# Interface substitutions in a minibinder against a Bacillaceae ABM domain-containing protein

Target, an ABM domain-containing protein from Bacillaceae (possibly one domain of it): MYAYMTNGTYTFLKKIKEKYQHNYEMIVMHNGEKAIAYYQSEQASIFETSRDYEVIVEKGGLKEEGFIVLNHIPVTDEGKPLFETQFKERAEAIENTSGFYALRVLRPLRGNTYIVMVEWEDQASFQHWKNSDHFQKAHNKKEKPSYMAGPSYSESLQVGEEERMNKTV

Starting 70-residue minibinder: SLSSKEKALIANYIFYRQKRNEAMEKAEKAEEAGGGDGKKLLKLLLKAVNFFQFELDIMRQQLQQMRAQR

Modelled complex:
């Protein structure tokens, strides 16, 4: 199973989602800075340009409305087996967390930056999980995992229609 | 006040954001126009959009790290 991501404006990516709505389950995630279209397939990407991944962990179902956290984790070649084993183990705990919708661990086809994508019901559900995860990390003596090739990066996005400021405020 | 490094990074971020937005606008026009030449141009412009977005993500991460260290 492959996963594909491409950047664009929310309006442009929504048109692509609607164009292919009968072929693929595509989500468009967005925030004040960017928009990303995401879908999974065994076939080649339909995007003109995409970041391509192999799905190595899949839990739950991505919903058309929710709160997404993308963790970008650069991993050394030597660290890949350890990284993948640890995140397969962590998937069991996160799946049973209140407000959890979906988990995807994405191995890059090019480069060394994995994506750990989690969809939550809302930001509060994520914060509750993060507080629990921080406790477990504080209990772990290693703060710098040996698999990392550089600093990780986390970003948050929403799935669903962009709120119309001119109608509500 | 902001450091000279942070000011330079903010200016570079704004410049790359403008380039991404310009490429996306051209991509939307190429998609609307269609045809064989329009599809080749669309692919190149979407490649540029994705490149600029990748650079913007790196700069955002750097800015967040600099602000957390103050």

The site consists mainly of target strands and loops. Binder helix 1 initially meets target G8, T9, F12 and E33, while helix 2 runs from target F12 and E48, past T6, N7, T49 and K34, to Y153.

All structures and outcomes here are computed predictions, not laboratory measurements. Each variant is made from, and compared with, the best design so far, called the parent sequence.

## 1. Y13H and K47H

Versus the parent sequence, the Y13H/K47H variant is predicted to be a far weaker binder. Originally, binder Y13 hydrogen-bonds to target E33 and binder K47 rests against target T49. The variant cannot be placed reliably, so neither histidine can be singled out.

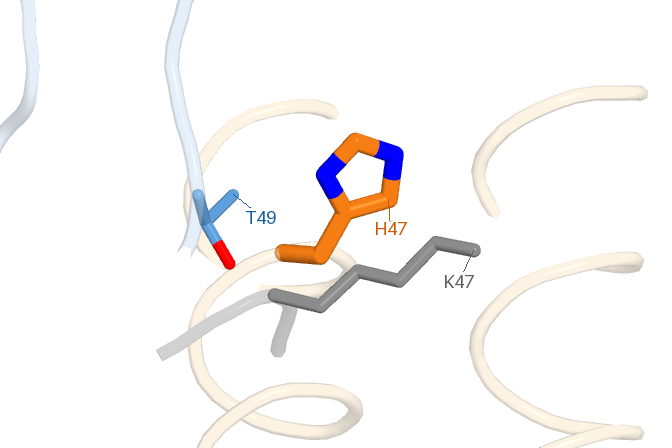
K47H near target T49, with the old side chain gray, the new one orange and the target blue. These views use one predicted model apiece and draw its polar contacts as dashes; a bond that most other predictions lack is treated as absent in the text.

## 2. K47H and D57Y

Following K47H and D57Y, the modelled complex shows severely impaired binding. No dependable arrangement emerges. Tyrosine cannot reproduce the salt bridge from binder D57 to target K34, but K47H, shared with variant 1, could equally be responsible.

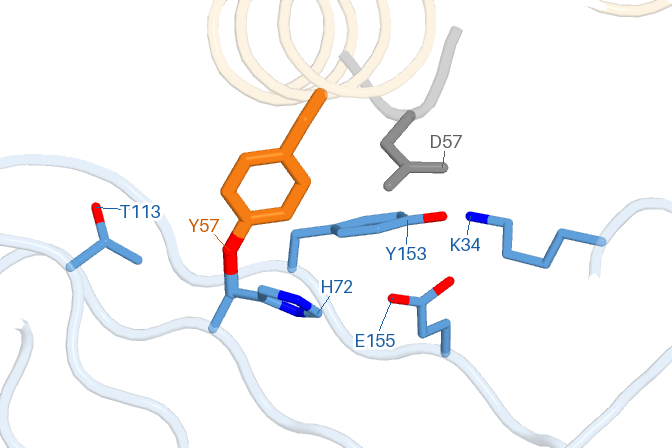
D57Y among target K34, H72, T113, Y153 and E155.

## 3. Q64L

If we introduce Q64L, we expect tighter binding. Binder Q64, late in helix 2, only grazes target Y153, whereas leucine packs against both P151 and Y153, whose rings plausibly suit a nonpolar partner. The binder also shifts: its Y13 and R20 lose hydrogen bonds to target E33, while R20 gains a salt bridge there. Q64L is carried forward.

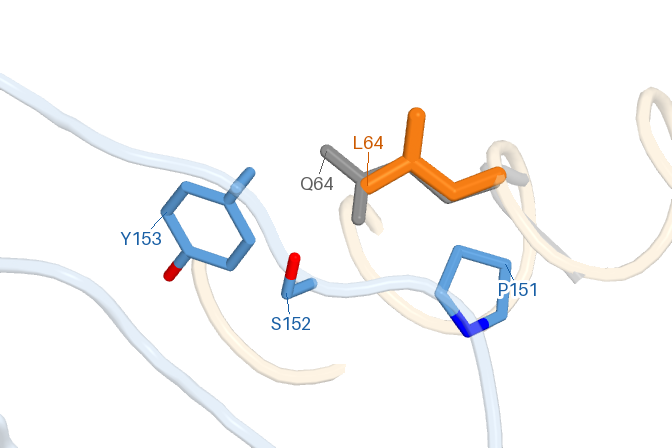
Q64L beside target P151, S152 and Y153, with the old binder superimposed on the new pose.

## 4. L42V and N50Y

The L42V/N50Y variant is predicted to bind far more weakly than the parent sequence. Beforehand, binder L42 touches target F12, and binder N50 hydrogen-bonds to target T6 and N7. A bulky tyrosine may disrupt those bonds, although the variant's placement is too uncertain to tell.

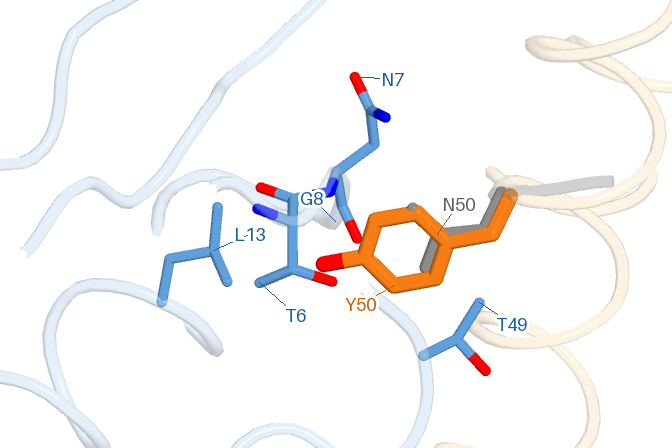
N50Y near target T6, N7, G8 and T49, with the variant superimposed on the earlier pose.

## 5. V49I and N50D

Following V49I and N50D, computed binding is greatly impaired. Binder V49 only brushes target N7 and G8, whereas its neighbor N50 bonds to the target's N7 backbone. Aspartate lacks the amide's hydrogen-bond donor, a possible cause that remains unconfirmed without a reliable complex.

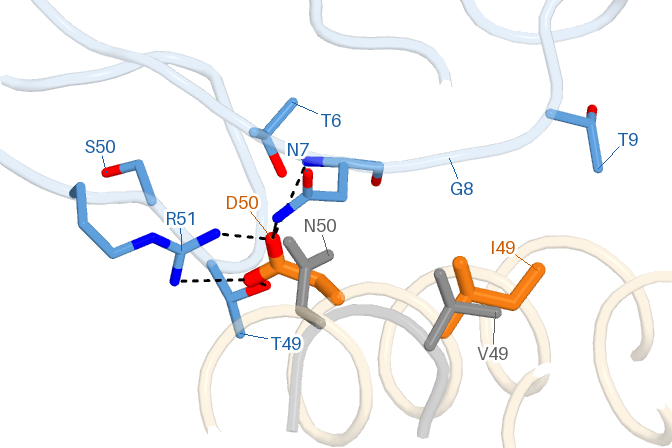
N50D and V49I with target T6–T9 and T49–R51.

## 6. E28D and L46H

With E28D and L46H, we expect tighter binding. Binder residue 28 touches target T9 before and after. Binder H46 preserves leucine's packing against target G8 and F12 and adds hydrogen bonds to T9, including its backbone. This pairing of packing and polar bonding may explain the gain, despite a few contacts lost elsewhere, but neither substitution is isolated. Both enter the parent sequence.

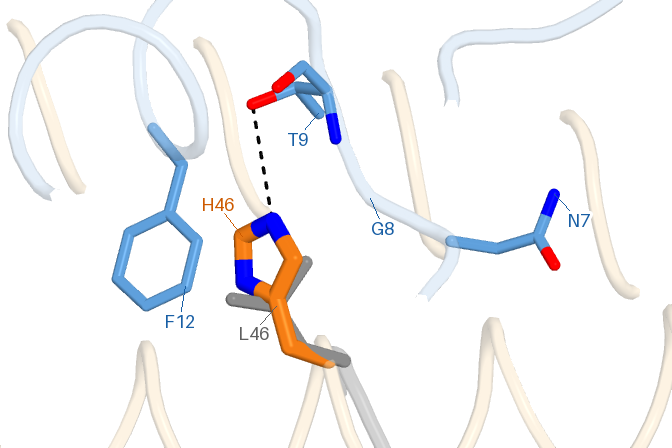
L46H beside target N7, G8, T9 and F12.

## 7. D28K and F54W

Versus the parent sequence, D28K/F54W is predicted to bind about equally well. Binder residue 28 still touches the uncharged target T9 despite the charge reversal. Tryptophan at binder position 54 lies against target R51 and R110, where phenylalanine scarcely reached R51, but binder E31 loses its salt bridge to target K15. These effects may cancel, and neither substitution is kept.

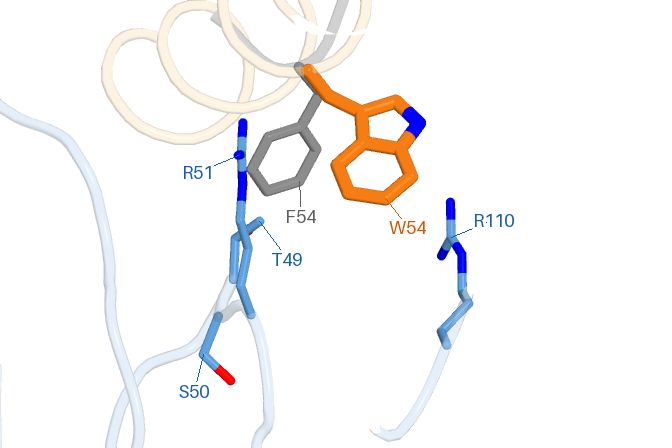
F54W with target T49, S50, R51 and R110.

## 8. E31L and V49I

Following E31L and V49I, the modelled complex shows sharply impaired binding. Binder E31 had contacted target T11 and paired with K15, while binder V49 touched target N7. Neither replacement holds a steady contact, and binder H46 loses its bond to the target T9 backbone. The lost charge pair may contribute.

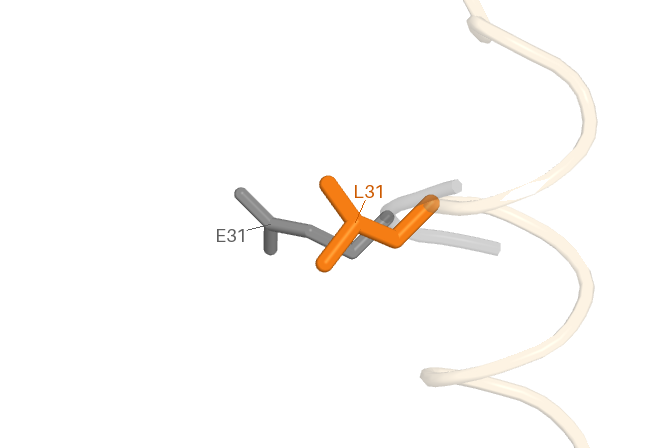
E31L with the old binder superimposed on the new pose and no target residue near enough to draw.

## 9. E31V and F54E

If we introduce E31V and F54E, we expect much looser binding. Binder V31 still touches target T11 and K15 but cannot form a salt bridge. Binder E54 finds no steady partner, although phenylalanine there had grazed the positively charged target R51. Either substitution could contribute.

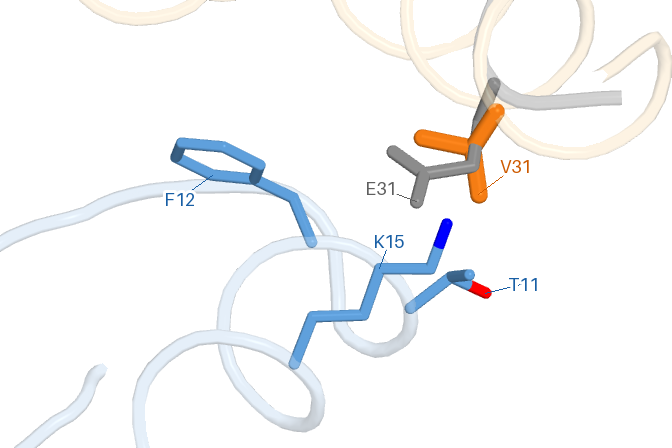
E31V facing target T11, F12 and K15.

## 10. D28L and H46L

The D28L/H46L variant is predicted to be far weaker than the parent sequence. It has no trustworthy placement. Both original side chains contact target T9, and leucine cannot supply the hydrogen bonds of binder H46, suggesting that this threonine favors at least one polar neighbor.

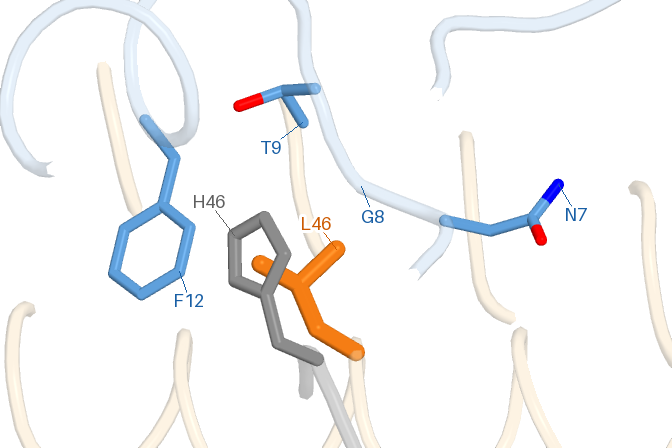
H46L beside target N7, G8, T9 and F12.

## 11. N50L

Following N50L, computed binding is severely impaired. Leucine retains the packing against target N7 and T49 but forfeits the hydrogen bonds to T6 and the N7 backbone. Binder R20 also loses its salt bridge to target E33. Because leucine and asparagine are similar in size, this single substitution points to the amide's hydrogen bonding as the important feature.

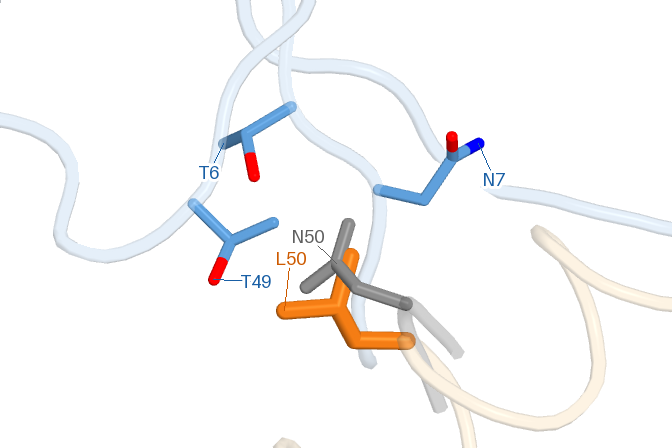
N50L with target T6, N7 and T49.

## 12. E31L and Q61E

With E31L and Q61E, we expect much looser binding. Leucine removes the charge that pairs with target K15, and glutamate removes the donor with which binder Q61 bonds to the target P151 backbone. The resulting complex is too uncertain to reveal new contacts.

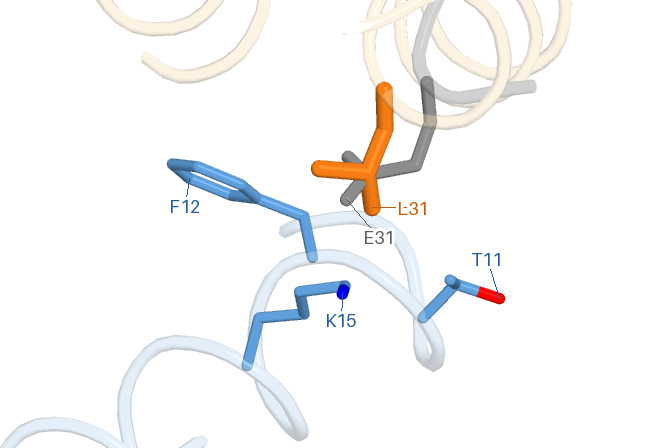
E31L near target T11, F12 and K15.

## 13. E31L

Versus the parent sequence, E31L alone is predicted to be the weaker binder. Leucine keeps contact with target T11 and K15 and adds F12, but this apparently does not repay the lost K15 salt bridge. The decline is smaller than in variants 8 and 12, suggesting that their second substitutions add to the cost alongside E31L.

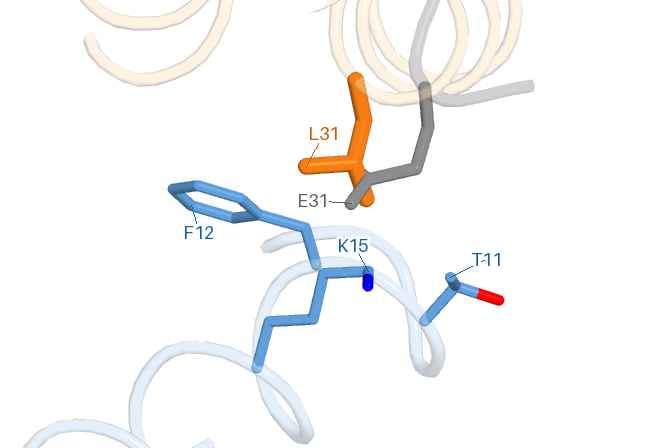
E31L against target T11, F12 and K15.

## 14. L64V

Following L64V, the modelled complex shows essentially unchanged binding. Valine, like leucine, sits against target P151 and Y153, so this patch seems to accept either aliphatic side chain. The parent sequence retains L64.

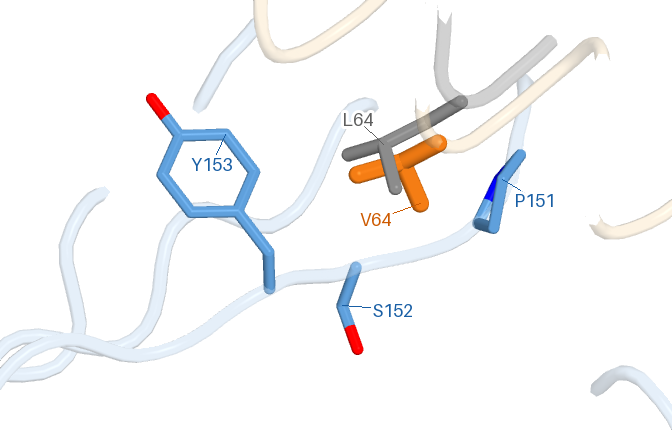
L64V beside target P151, S152 and Y153.

## 15. V49I and A68E

If we introduce V49I and A68E, we expect tighter binding. Isoleucine maintains valine's contact with target N7, and binder N50 regains a hydrogen bond to that residue. Near the end of helix 2, where alanine hardly reached target P151, E68 forms a salt bridge with target K144. That pair is a plausible source of the gain, although the substitutions are not separated. Both are carried forward.

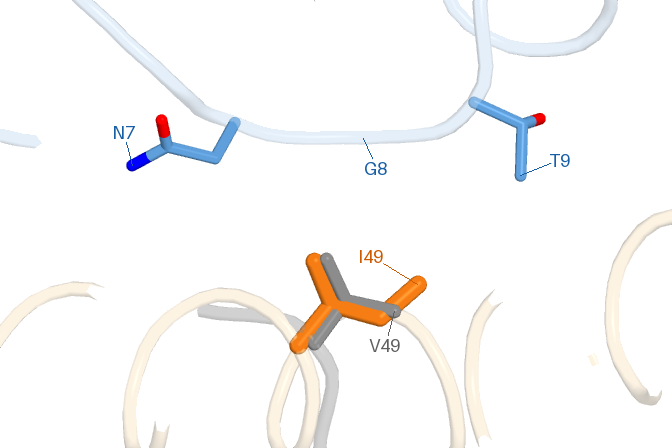
V49I near target N7, G8 and T9.

## 16. L56M and Q65N

The L56M/Q65N variant is predicted to roughly match the parent sequence. Binder L56 has no steady partner, and methionine only skims target E33. Binder residue 65 stays at the fringe of target G150 and P151. Such marginal contacts may explain the indifference, and neither substitution is kept.

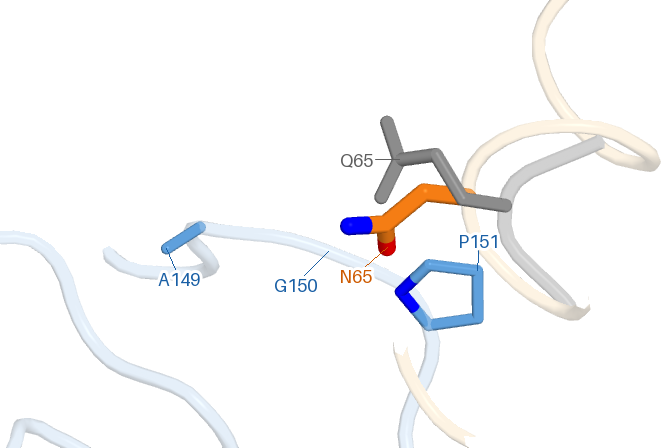
Q65N beside target A149, G150 and P151.

## 17. A27I and Q65N

Following A27I and Q65N, computed binding is about the same. Binder A27 grazes target T9, whereas isoleucine packs against F12, and binder residue 65 again remains peripheral. Binder H46 trades its bond to the target T9 backbone for one to T6. Gains and losses may balance, and the parent sequence stands.

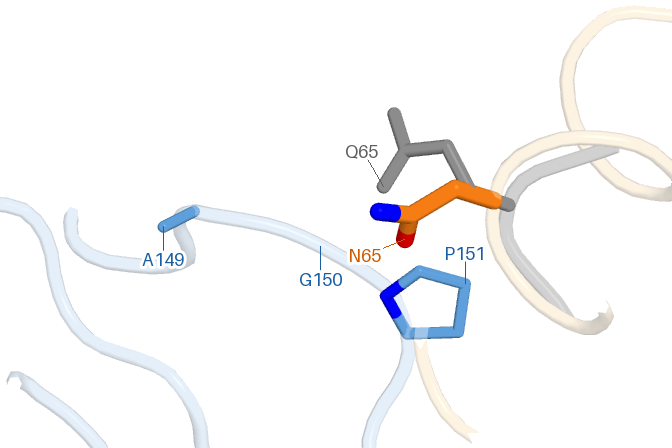
Q65N near target A149, G150 and P151.

## The final design and what the target favors

The best design carries E28D, L46H, V49I, Q64L and A68E. It has a confidently modelled interface and is predicted to bind far better than the starting design.

Final sequence: SLSSKEKALIANYIFYRQKRNEAMEKADKAEEAGGGDGKKLLKLLHKAINFFQFELDIMRQQLLQMREQR

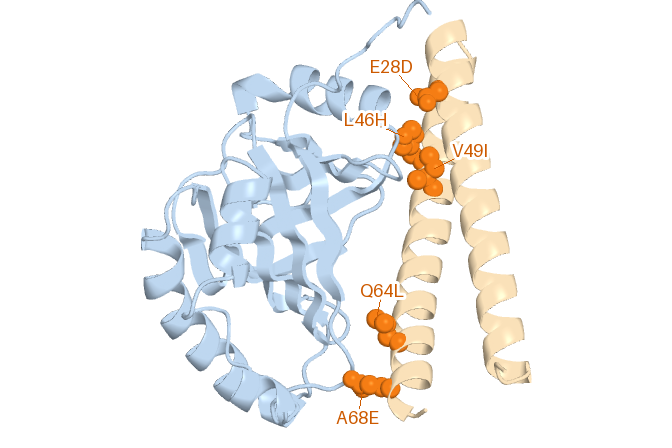
The final complex, with the target pale blue, the binder pale orange and side chains that differ from the start as orange spheres.

The predictions favor a polar center on helix 2. Binder N50 supplies an amide to target T6 and N7, while binder H46 both packs against target F12 and bonds to the T9 backbone, although its benefit is seen only together with E28D. Nonpolar binder residues flank this center: L42 on target F12, I49 on N7, and F54 on T49 and R51. Farther along, leucine or valine at binder position 64 suits target P151 and Y153.

Complementary charges complete the modelled interface. Binder R20, E31, K43, D57 and E68 pair with target E33, K15, E48, R51 and K144, respectively, with the most direct support for glutamate at position 31. The substitutions tried at binder positions 27, 56 and 65 make little net difference. The predictions argue against replacing binder N50, making position 31 nonpolar, or placing leucine at both 28 and 46, and less specifically against the combinations containing K47H.